Target, an NmrA-like domain-containing protein from Actinomycetes: MPGQLRSGDVVRGPYASAATSPIHPGDFAAAVIACLDAPSHAGQVYDVTGPVSLTHEEQIKLIGEALGRSLSYEELEPAVARKAISPYAPADVLFEDWGAHLDRPAHVTGTIERFIGRPLSTPAAWAADLASRI

Starting design, a 72-residue minibinder: MSEIKVTEAGEIIVKGVPLDKDGKKIPIPPDKNFKIFNYKNLRIEISDLYLRIYDGDKLLQEERRVNEIAYL

Predicted complex (target, then binder):
């Protein structure tokens, strides 16, 4: 995706309506540190999510807003999109997961907020962080 | 979505890493765009694609993060 943004304002990819709940890397790091800092976490398994379910299309729009650009998401046929990303991504697994989660919200949990003792960074902050590295 | 599993020894394992049909971890691609977080003697590197934990120059753990949009 970063490579596409260097060459144009249309991001092409699969499943515009597939949703995930992206987490800011600072929040993820804080959760990891909290788990390392307390013995009570030993043996536990926690779901890690960001605070908001966002479709692929919504994520690209937020990244565009952070860049000061009007980005759009053009949905490709799954086979076309799979061929485009498979040289560097686990395409079969990603496409199976995305295809199974169309038109439904991604899982969101409060677990990480409890560990770090503060609200998670907003979707806008997540997008701004990602945009700063393009 | 990712999971954090903490082993009985206190080690961090990031679950949610895509696996192939045989249950093997799919390799993590290179990524030069990462942030660094420090905790005691540990250096935690986080990119869109991975978590790495170092002690000095020694890589102690490496796990895939699932930030699916980064693969587009």
């Amino acid at each position: 995706m970063p490579g596409q943004l260097r060459s144009g304002d249309v991001v092409r990819g699969p499943y515009a309506s597939a949703a995930t709940s992206p987490i800011h890397p600072g929040d993820f790091a804080a959760a990891v540190i909290a788990c390392l800092d307390a013995p009570s976490h030993a043996g536990q398994v926690y779901d890690v999510t960001g605070p908001v379910s966002l479709t692929h299309e919504e994520q690209i729009k937020l990244i565009g807003e952070a860049l000061g650009r009007s980005l759009s998401y053009e949905e490709l046929e799954p086979a076309v999109a799979r061929k485009a990303i498979s040289p560097y991504a686990p395409a079969d697994v990603l496409f199976e997961d995305w295809g199974a989660h169309l038109d439904r919200p991604a899982h969101v949990t409060g677990t990480i907020e409890r560990f770090i003792g503060r609200p998670l960074s907003t979707p806008a902050a997540w997008a701004a962080d990602l945009a700063s590295r393009i | 979505m990712s999971e954090i599993k903490v082993t009985e020894a206190g080690e961090i394992i990031v679950k949610g890493v895509p696996l192939d049909k045989d249950g093997k971890k799919i390799p993590i691609p290179p990524d030069k765009n990462f942030k660094i977080f420090n905790y005691k003697n540990l250096r935690i590197e986080i990119s869109d694609l991975y978590l790495r934990i170092y002690d000095g120059d020694k890589l102690l753990q490496e796990e895939r993060r699932v930030n699916e949009i980064a693969y587009l």

The site centres on a largely hydrophobic target helix, running from Pro25 to Asp37, which the binder covers with side chains from several strands. The binder's first strand pairs with the target's backbone from Gly43 to Val48, and its tail reaches the target's Ile60, Leu94 and Trp126. All structures and binding effects here are computed, not measured, and may be mistaken. Each variant is made from, and compared with, the best design so far, called the template.

## Variant 1

With Glu3→Asp + Leu51→Ile, the binder is predicted to grip the target about as well as before. Shortening binder residue 3, in the first strand, leaves a negative charge beside the target's Asp47, while Ile51 meets the target's Phe28 as leucine did. The chemistry changes little, and the template stays.

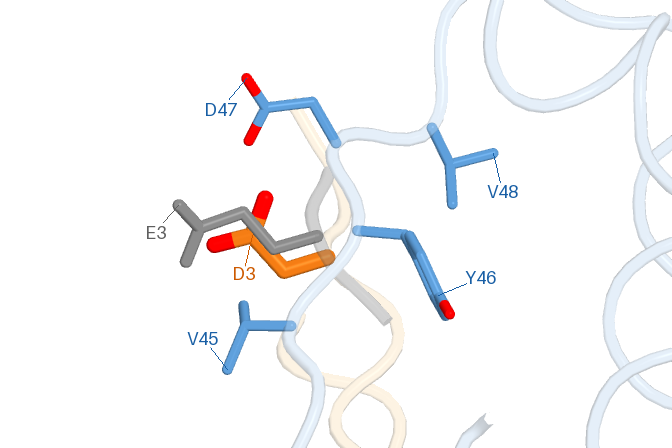
Glu3→Asp near the target's Val45 and Asp47, with the old side chain gray, the new one orange and target residues blue. Only one of the repeated predictions is pictured each time, with dashes for its possible hydrogen bonds; the text counts only contacts that most of the models share.

## Variant 2

Val6→Asn + Gly10→Trp is predicted neither to help nor to hurt binding. The pose shifts, and binder residue 6 gives up its hydrophobic contacts and its backbone hydrogen bonds to the target's Gly43 and Gln44. Trp10, in the second strand, now covers the target's Val32, Cys35 and Leu36, perhaps compensating. Neither change is kept.

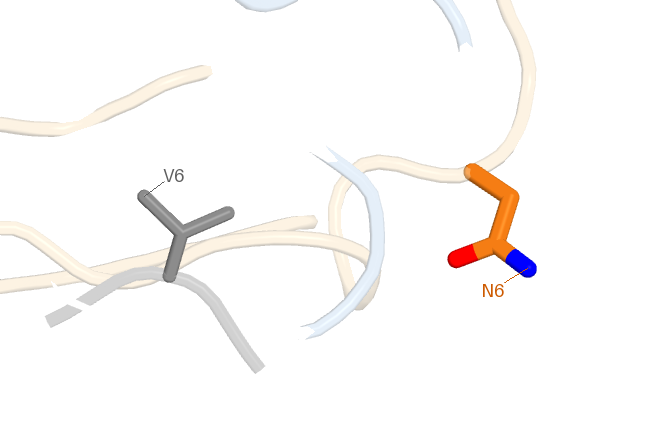
Val6→Asn, with the old binder laid onto the new pose and no target residue close enough to draw.

## Variant 3

The Lys40→Glu + Leu51→Met variant is modelled to bind about as tightly as the template. Glu40, in a binder loop, puts a like charge near the target's Asp37, while the flexible Met51 reaches the target's Val32 as well as Phe28. These effects may be small or may cancel; the template stands.

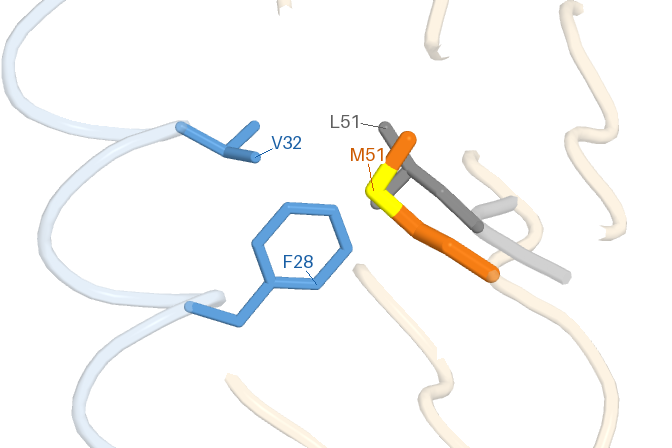
Leu51→Met beside the target's Phe28 and Val32.

## Variant 4

Introduced into the template, Tyr39→Trp + Asn67→His preserves predicted binding. Trp39, in the binder's third strand, still lies against the target's Ile33 and Leu36 but loses tyrosine's hydrogen bond to Asp37. In the tail, His67 gains a hydrogen bond to the target's Trp126. The exchange appears even and is not adopted.

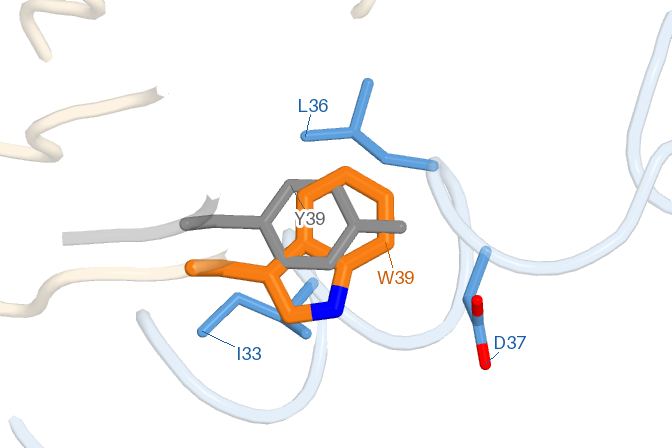
Tyr39→Trp beside the target's Ile33, Leu36 and Asp37.

## Variant 5

With Leu51→Ile + Tyr71→Glu, the binder is predicted to grip better, and this becomes the template. Ile51 touches the target's Val32 instead of Phe28. In the tail, Glu71 keeps contact with the target's Leu94 but loses those with Tyr88, Ala89 and Pro90, while the binder's Val66 also reaches Leu94. Since Ile51 brought no gain in variant 1, Glu71 is the likelier cause, although the contacts do not explain why.

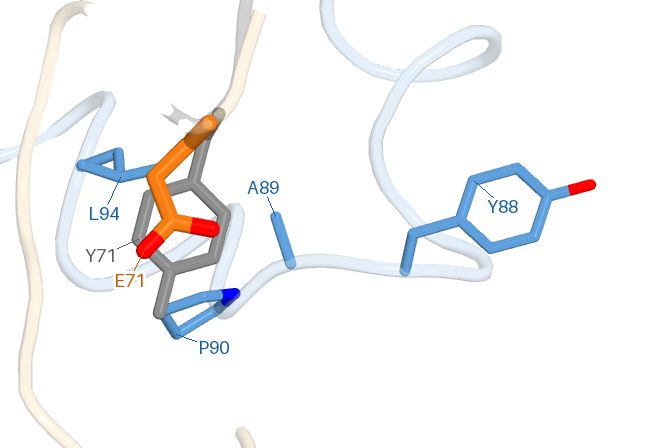
Tyr71→Glu with the target's Tyr88, Ala89, Pro90 and Leu94.

## Variant 6

Pro18→Ala + Ile44→Val hurts predicted binding. Binder loop residue 18 only grazes the target's Pro90 in either form. Val44, in the fourth strand, still meets the target's Ile33, but the neighbouring Ile46 loses the target's Ala29. Looser packing on the helix, or a loop freed from proline's constraint, could be responsible. The pair is dropped.

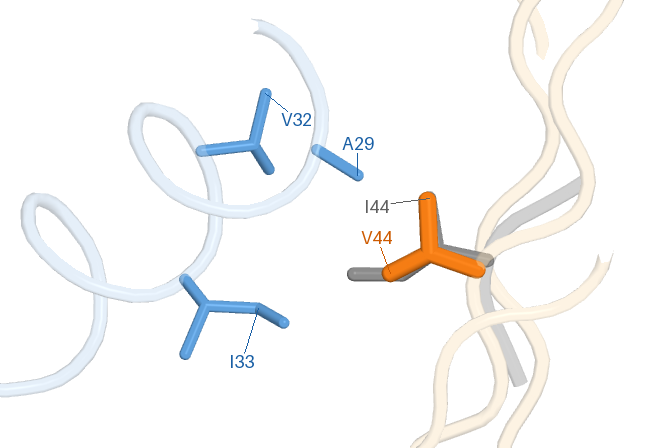
Ile44→Val near the target's Ala29, Val32 and Ile33.

## Variant 7

The Lys35→Gly + Leu42→Ala variant is predicted to bind far less tightly, with no reliable placement on the target, and is discarded. The binder's Lys35 had formed a salt bridge with the target's Asp129, whereas Leu42 only brushed the target's Leu36. Both sit in strands, so losing their side chains may destabilize the binder's sheet as well as removing the bridge.

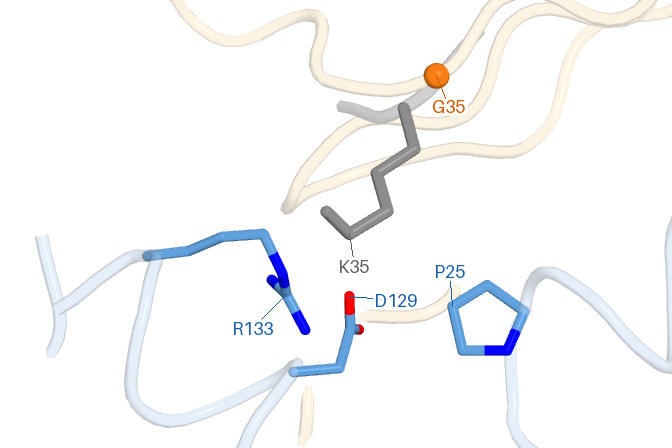
Lys35→Gly with the target's Pro25, Asp129 and Arg133.

## Variant 8

Built into the template, Lys5→Glu + Glu68→Leu leaves modelled binding about the same. Binder residue 5 touches the target's Val45 with either charge. In the tail, Leu68 removes a like charge near the target's Asp97 and keeps Trp98, but trades Thr20 and Leu94 for His56. Lost contacts may offset the electrostatic relief, and the template is unchanged.

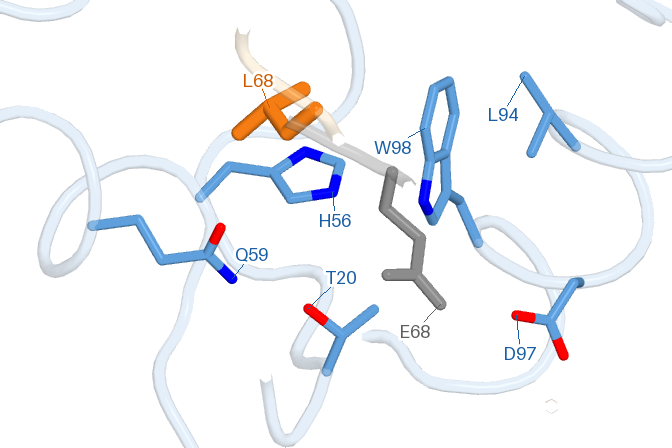
Glu68→Leu among the target's Thr20, His56, Leu94, Asp97 and Trp98.

## Variant 9

With Val6→Ile + Arg65→Glu, the predicted grip is worse, so the template stays. Ile6 reproduces valine's contacts with the target's Cys35, His41 and Ala42. Binder loop residue 65, however, leaves the target's Phe28 for Pro90, and Ile69 loses the target's Ile60. This suggests that the charge reversal unsettles the tail, though it is not tested alone.

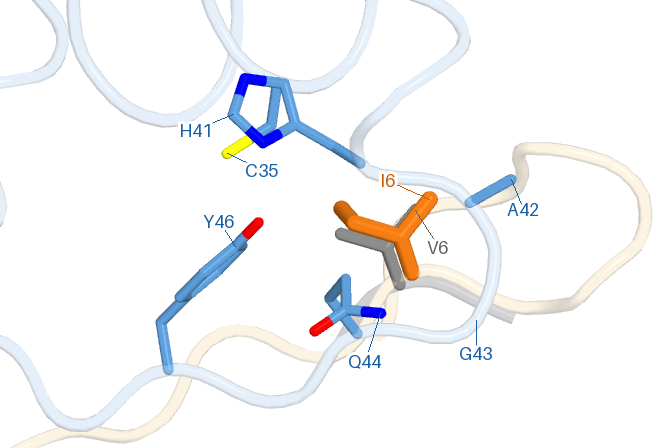
Val6→Ile beside the target's Cys35, His41 and Ala42.

## Variant 10

Glu3→Lys + Ile12→Val helps predicted binding and becomes the template. Lys3 turns repulsion from the target's Asp47 into a salt bridge, which aspartate in variant 1 could not do. The smaller Val12, in the second strand, releases the target's Val32 but keeps Cys35 and Leu36, while the binder's Ile4 gains Val32 and Cys35. Charge pairing and a closer fit may both contribute.

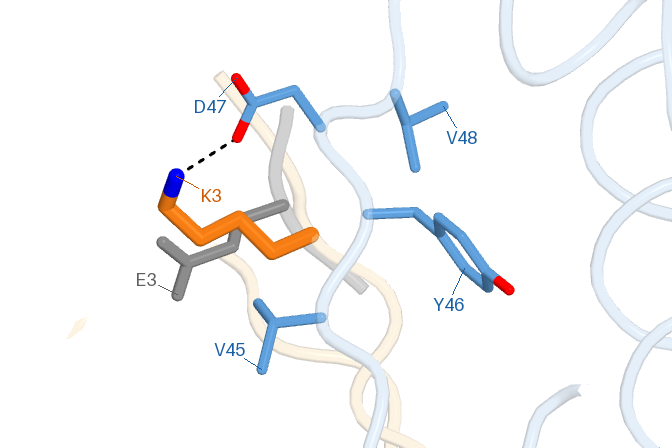
Glu3→Lys beside the target's Val45 and Asp47.

## Variant 11

The Phe37→Tyr + Ile44→Met variant is expected to bind less tightly than the template and is set aside. Tyr37, in the third strand, adds a hydrogen bond to the backbone of the target's Gly26, and Met44 extends to the target's Ala29. These added contacts do not explain the decline; burying a hydroxyl or ordering a flexible methionine may carry a cost.

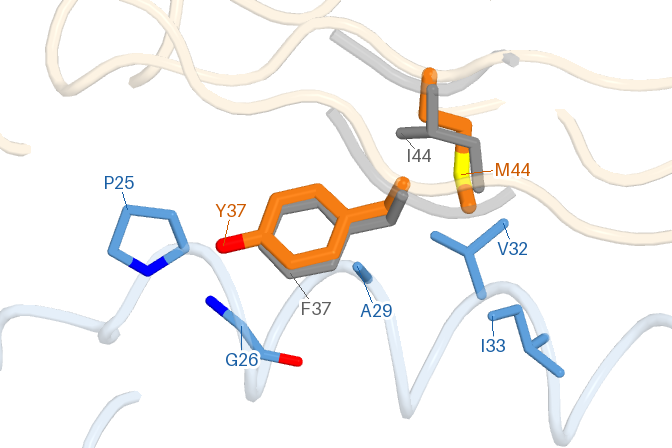
Phe37→Tyr + Ile44→Met against the target's Pro25, Gly26, Ala29, Val32 and Ile33.

## Variant 12

Placed in the template, Ile4→Leu + Ile44→Val loosens predicted binding. Leu4 keeps its backbone pairing with the target's Tyr46 but loses Cys35, and Val44 no longer reaches the target's Val32. Both changes thin the hydrophobic cover over the helix, a plausible cause, and neither is retained.

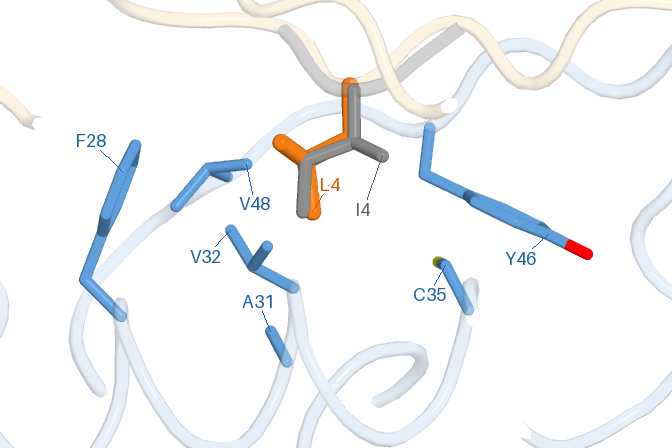
Ile4→Leu with the target's Phe28, Ala31, Val32, Cys35, Tyr46 and Val48.

## Variant 13

With Ser2→Met + Phe37→Val, the binder is modelled to grip worse. Met2, near the binder's N-terminus, adds contact with the target's Ile23. Val37 keeps the target's Ala29 but cannot span Pro25 and Gly26, whose shallow surface suits a flat ring. That loss probably outweighs the gain, and the template stands.

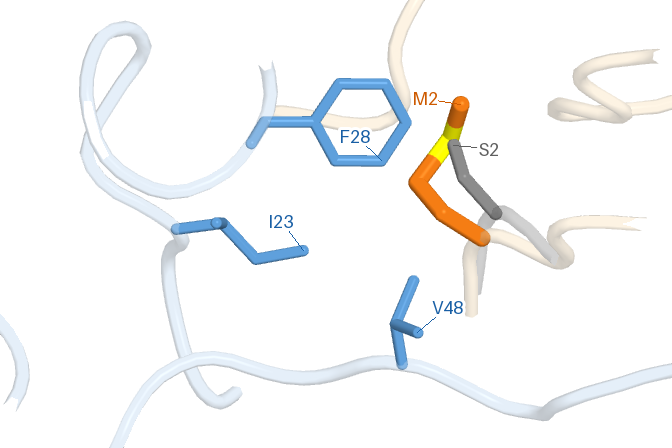
Ser2→Met near the target's Ile23, Phe28 and Val48.

## Variant 14

Glu8→Phe + Val12→Leu greatly hurts predicted binding and is rejected. Phe8, in a binder loop, finds little to bury against, merely skimming the target's Ala42. Leu12 exchanges the target's Cys35 for Val32, and the binder's Ile4 loses the target's Ala31 and Val32. Leucine's shape may disturb the fit that valine allows.

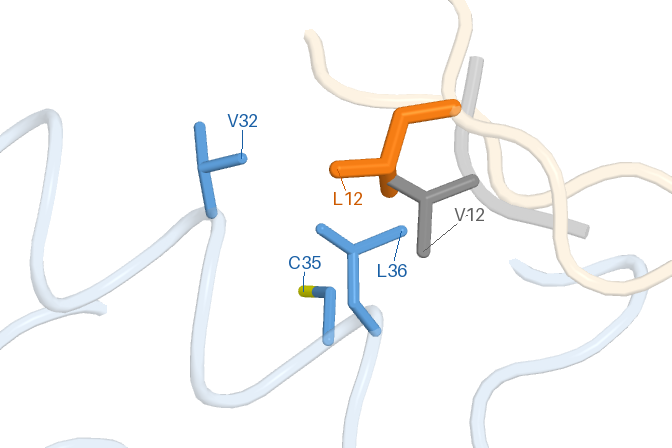
Val12→Leu beside the target's Val32, Cys35 and Leu36.

## Variant 15

The Phe37→Lys + Leu72→Phe variant is predicted to bind far less tightly, and the template stays. The pose shifts, and Lys37 abandons the target's Pro25, Gly26 and Ala29. The terminal Phe72 keeps its backbone hydrogen bonds, swapping the target's Tyr73 for Ile85. Replacing a ring with a charge over a nonpolar patch is the likelier problem.

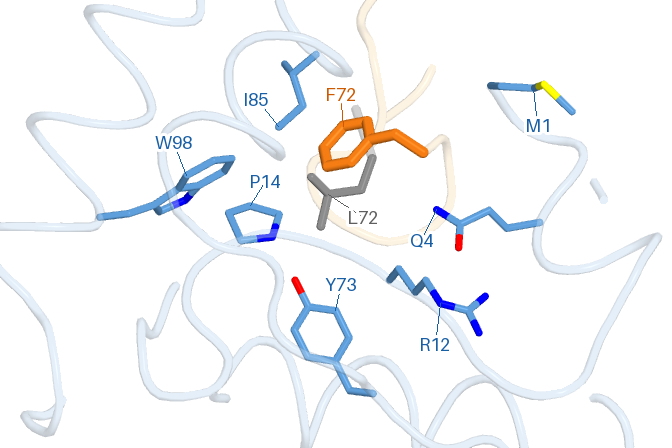
Leu72→Phe with the target's Pro14, Tyr73, Ile85 and Trp98.

## Variant 16

Engineered into the template, Val12→Trp + Ile69→Gly greatly weakens predicted binding and leaves no dependable pose. Tryptophan may be too bulky where valine met the target's Cys35 and Leu36. Glycine removes the tail side chain that nestled among the target's His56, Gln59, Ile60 and Trp126. Either could be damaging, and both are discarded.

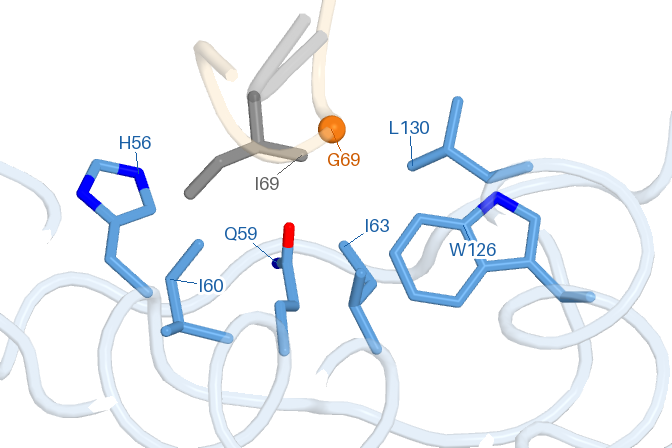
Ile69→Gly with the target's His56, Gln59, Ile60 and Trp126.

## Variant 17

With Ile46→Val + Ile51→Lys, the predicted grip is far worse. Val46, in the fourth strand, keeps the target's Pro25 but loses Phe28 and Ala29. Lys51, in the fifth, still touches the target's Phe28 but brings a charge to a spot where leucine, isoleucine and methionine were tolerated. Both probably compromise the hydrophobic centre, and neither is kept.

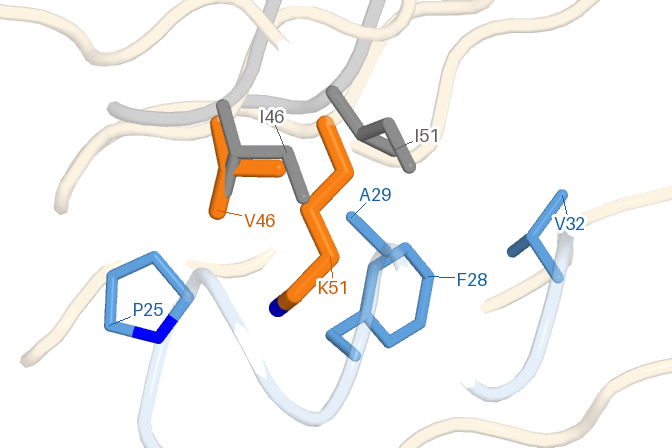
Ile46→Val + Ile51→Lys against the target's Pro25, Phe28, Ala29 and Val32.

## Variant 18

Met1→Lys + Ile44→Val hurts predicted binding severely and is dropped. Binder residue 1 leaves the target's Asp47, Thr49 and His107 for a salt bridge with Asp97, while Val44 again loses the target's Val32. Every variant containing Val44 has fared worse, which casts suspicion on it, but the larger decline here suggests that Lys1 also costs something.

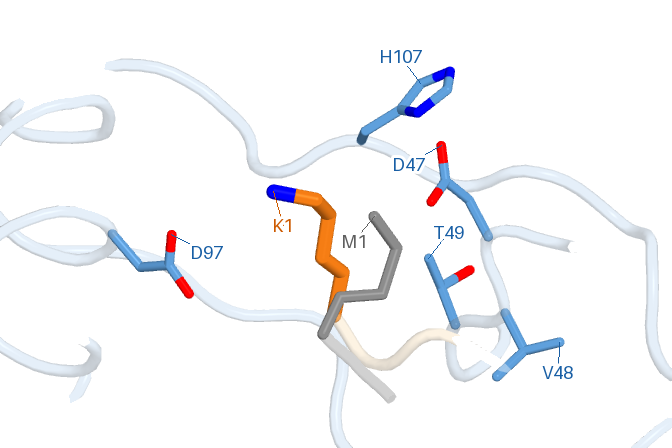
Met1→Lys with the target's Asp47, Thr49, Asp97 and His107.

## What the target wants

The best design is variant 10, carrying Glu3→Lys + Ile12→Val + Leu51→Ile + Tyr71→Glu. It is predicted to bind far better than the starting design, with a confidently modelled interface.

Final sequence: MSKIKVTEAGEVIVKGVPLDKDGKKIPIPPDKNFKIFNYKNLRIEISDLYIRIYDGDKLLQEERRVNEIAEL

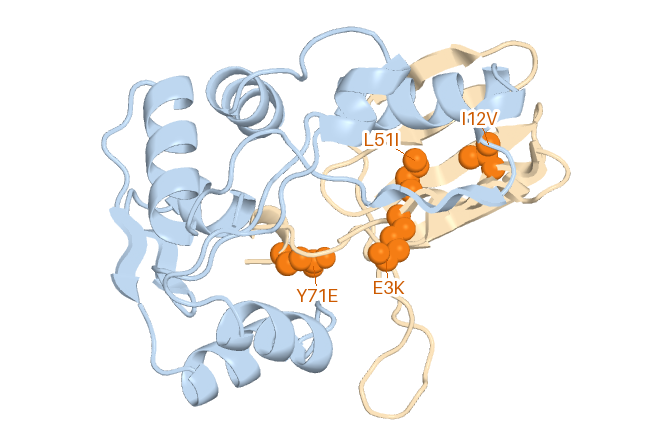
The final complex, with the target pale blue, the binder pale orange and side chains that differ from the start as orange spheres.

Because every variant pairs two changes, preferences at single positions are inferences. The predictions favor a close-fitting hydrophobic cover for the target helix: isoleucine at binder positions 4, 44 and 46, a compact valine at 12, phenylalanine at 37 and a nonpolar chain at 51.

Around that centre, they favor a first strand paired with the target's backbone, Lys3 opposite the target's Asp47, and Lys35 opposite its Asp129. Met1 and Arg65 appear worth keeping, as does Ile69 against the target's Ile60 and Trp126. Glutamate at binder position 71 accompanies a predicted gain that remains unexplained.

The predictions argue against shrinking the side chains that cover the helix at 37, 44 and 46, putting leucine or tryptophan at 12, placing charges at 37 or 51, and substituting glycine at 35 or 69. An extra hydrogen bond or salt bridge does not by itself ensure a better design.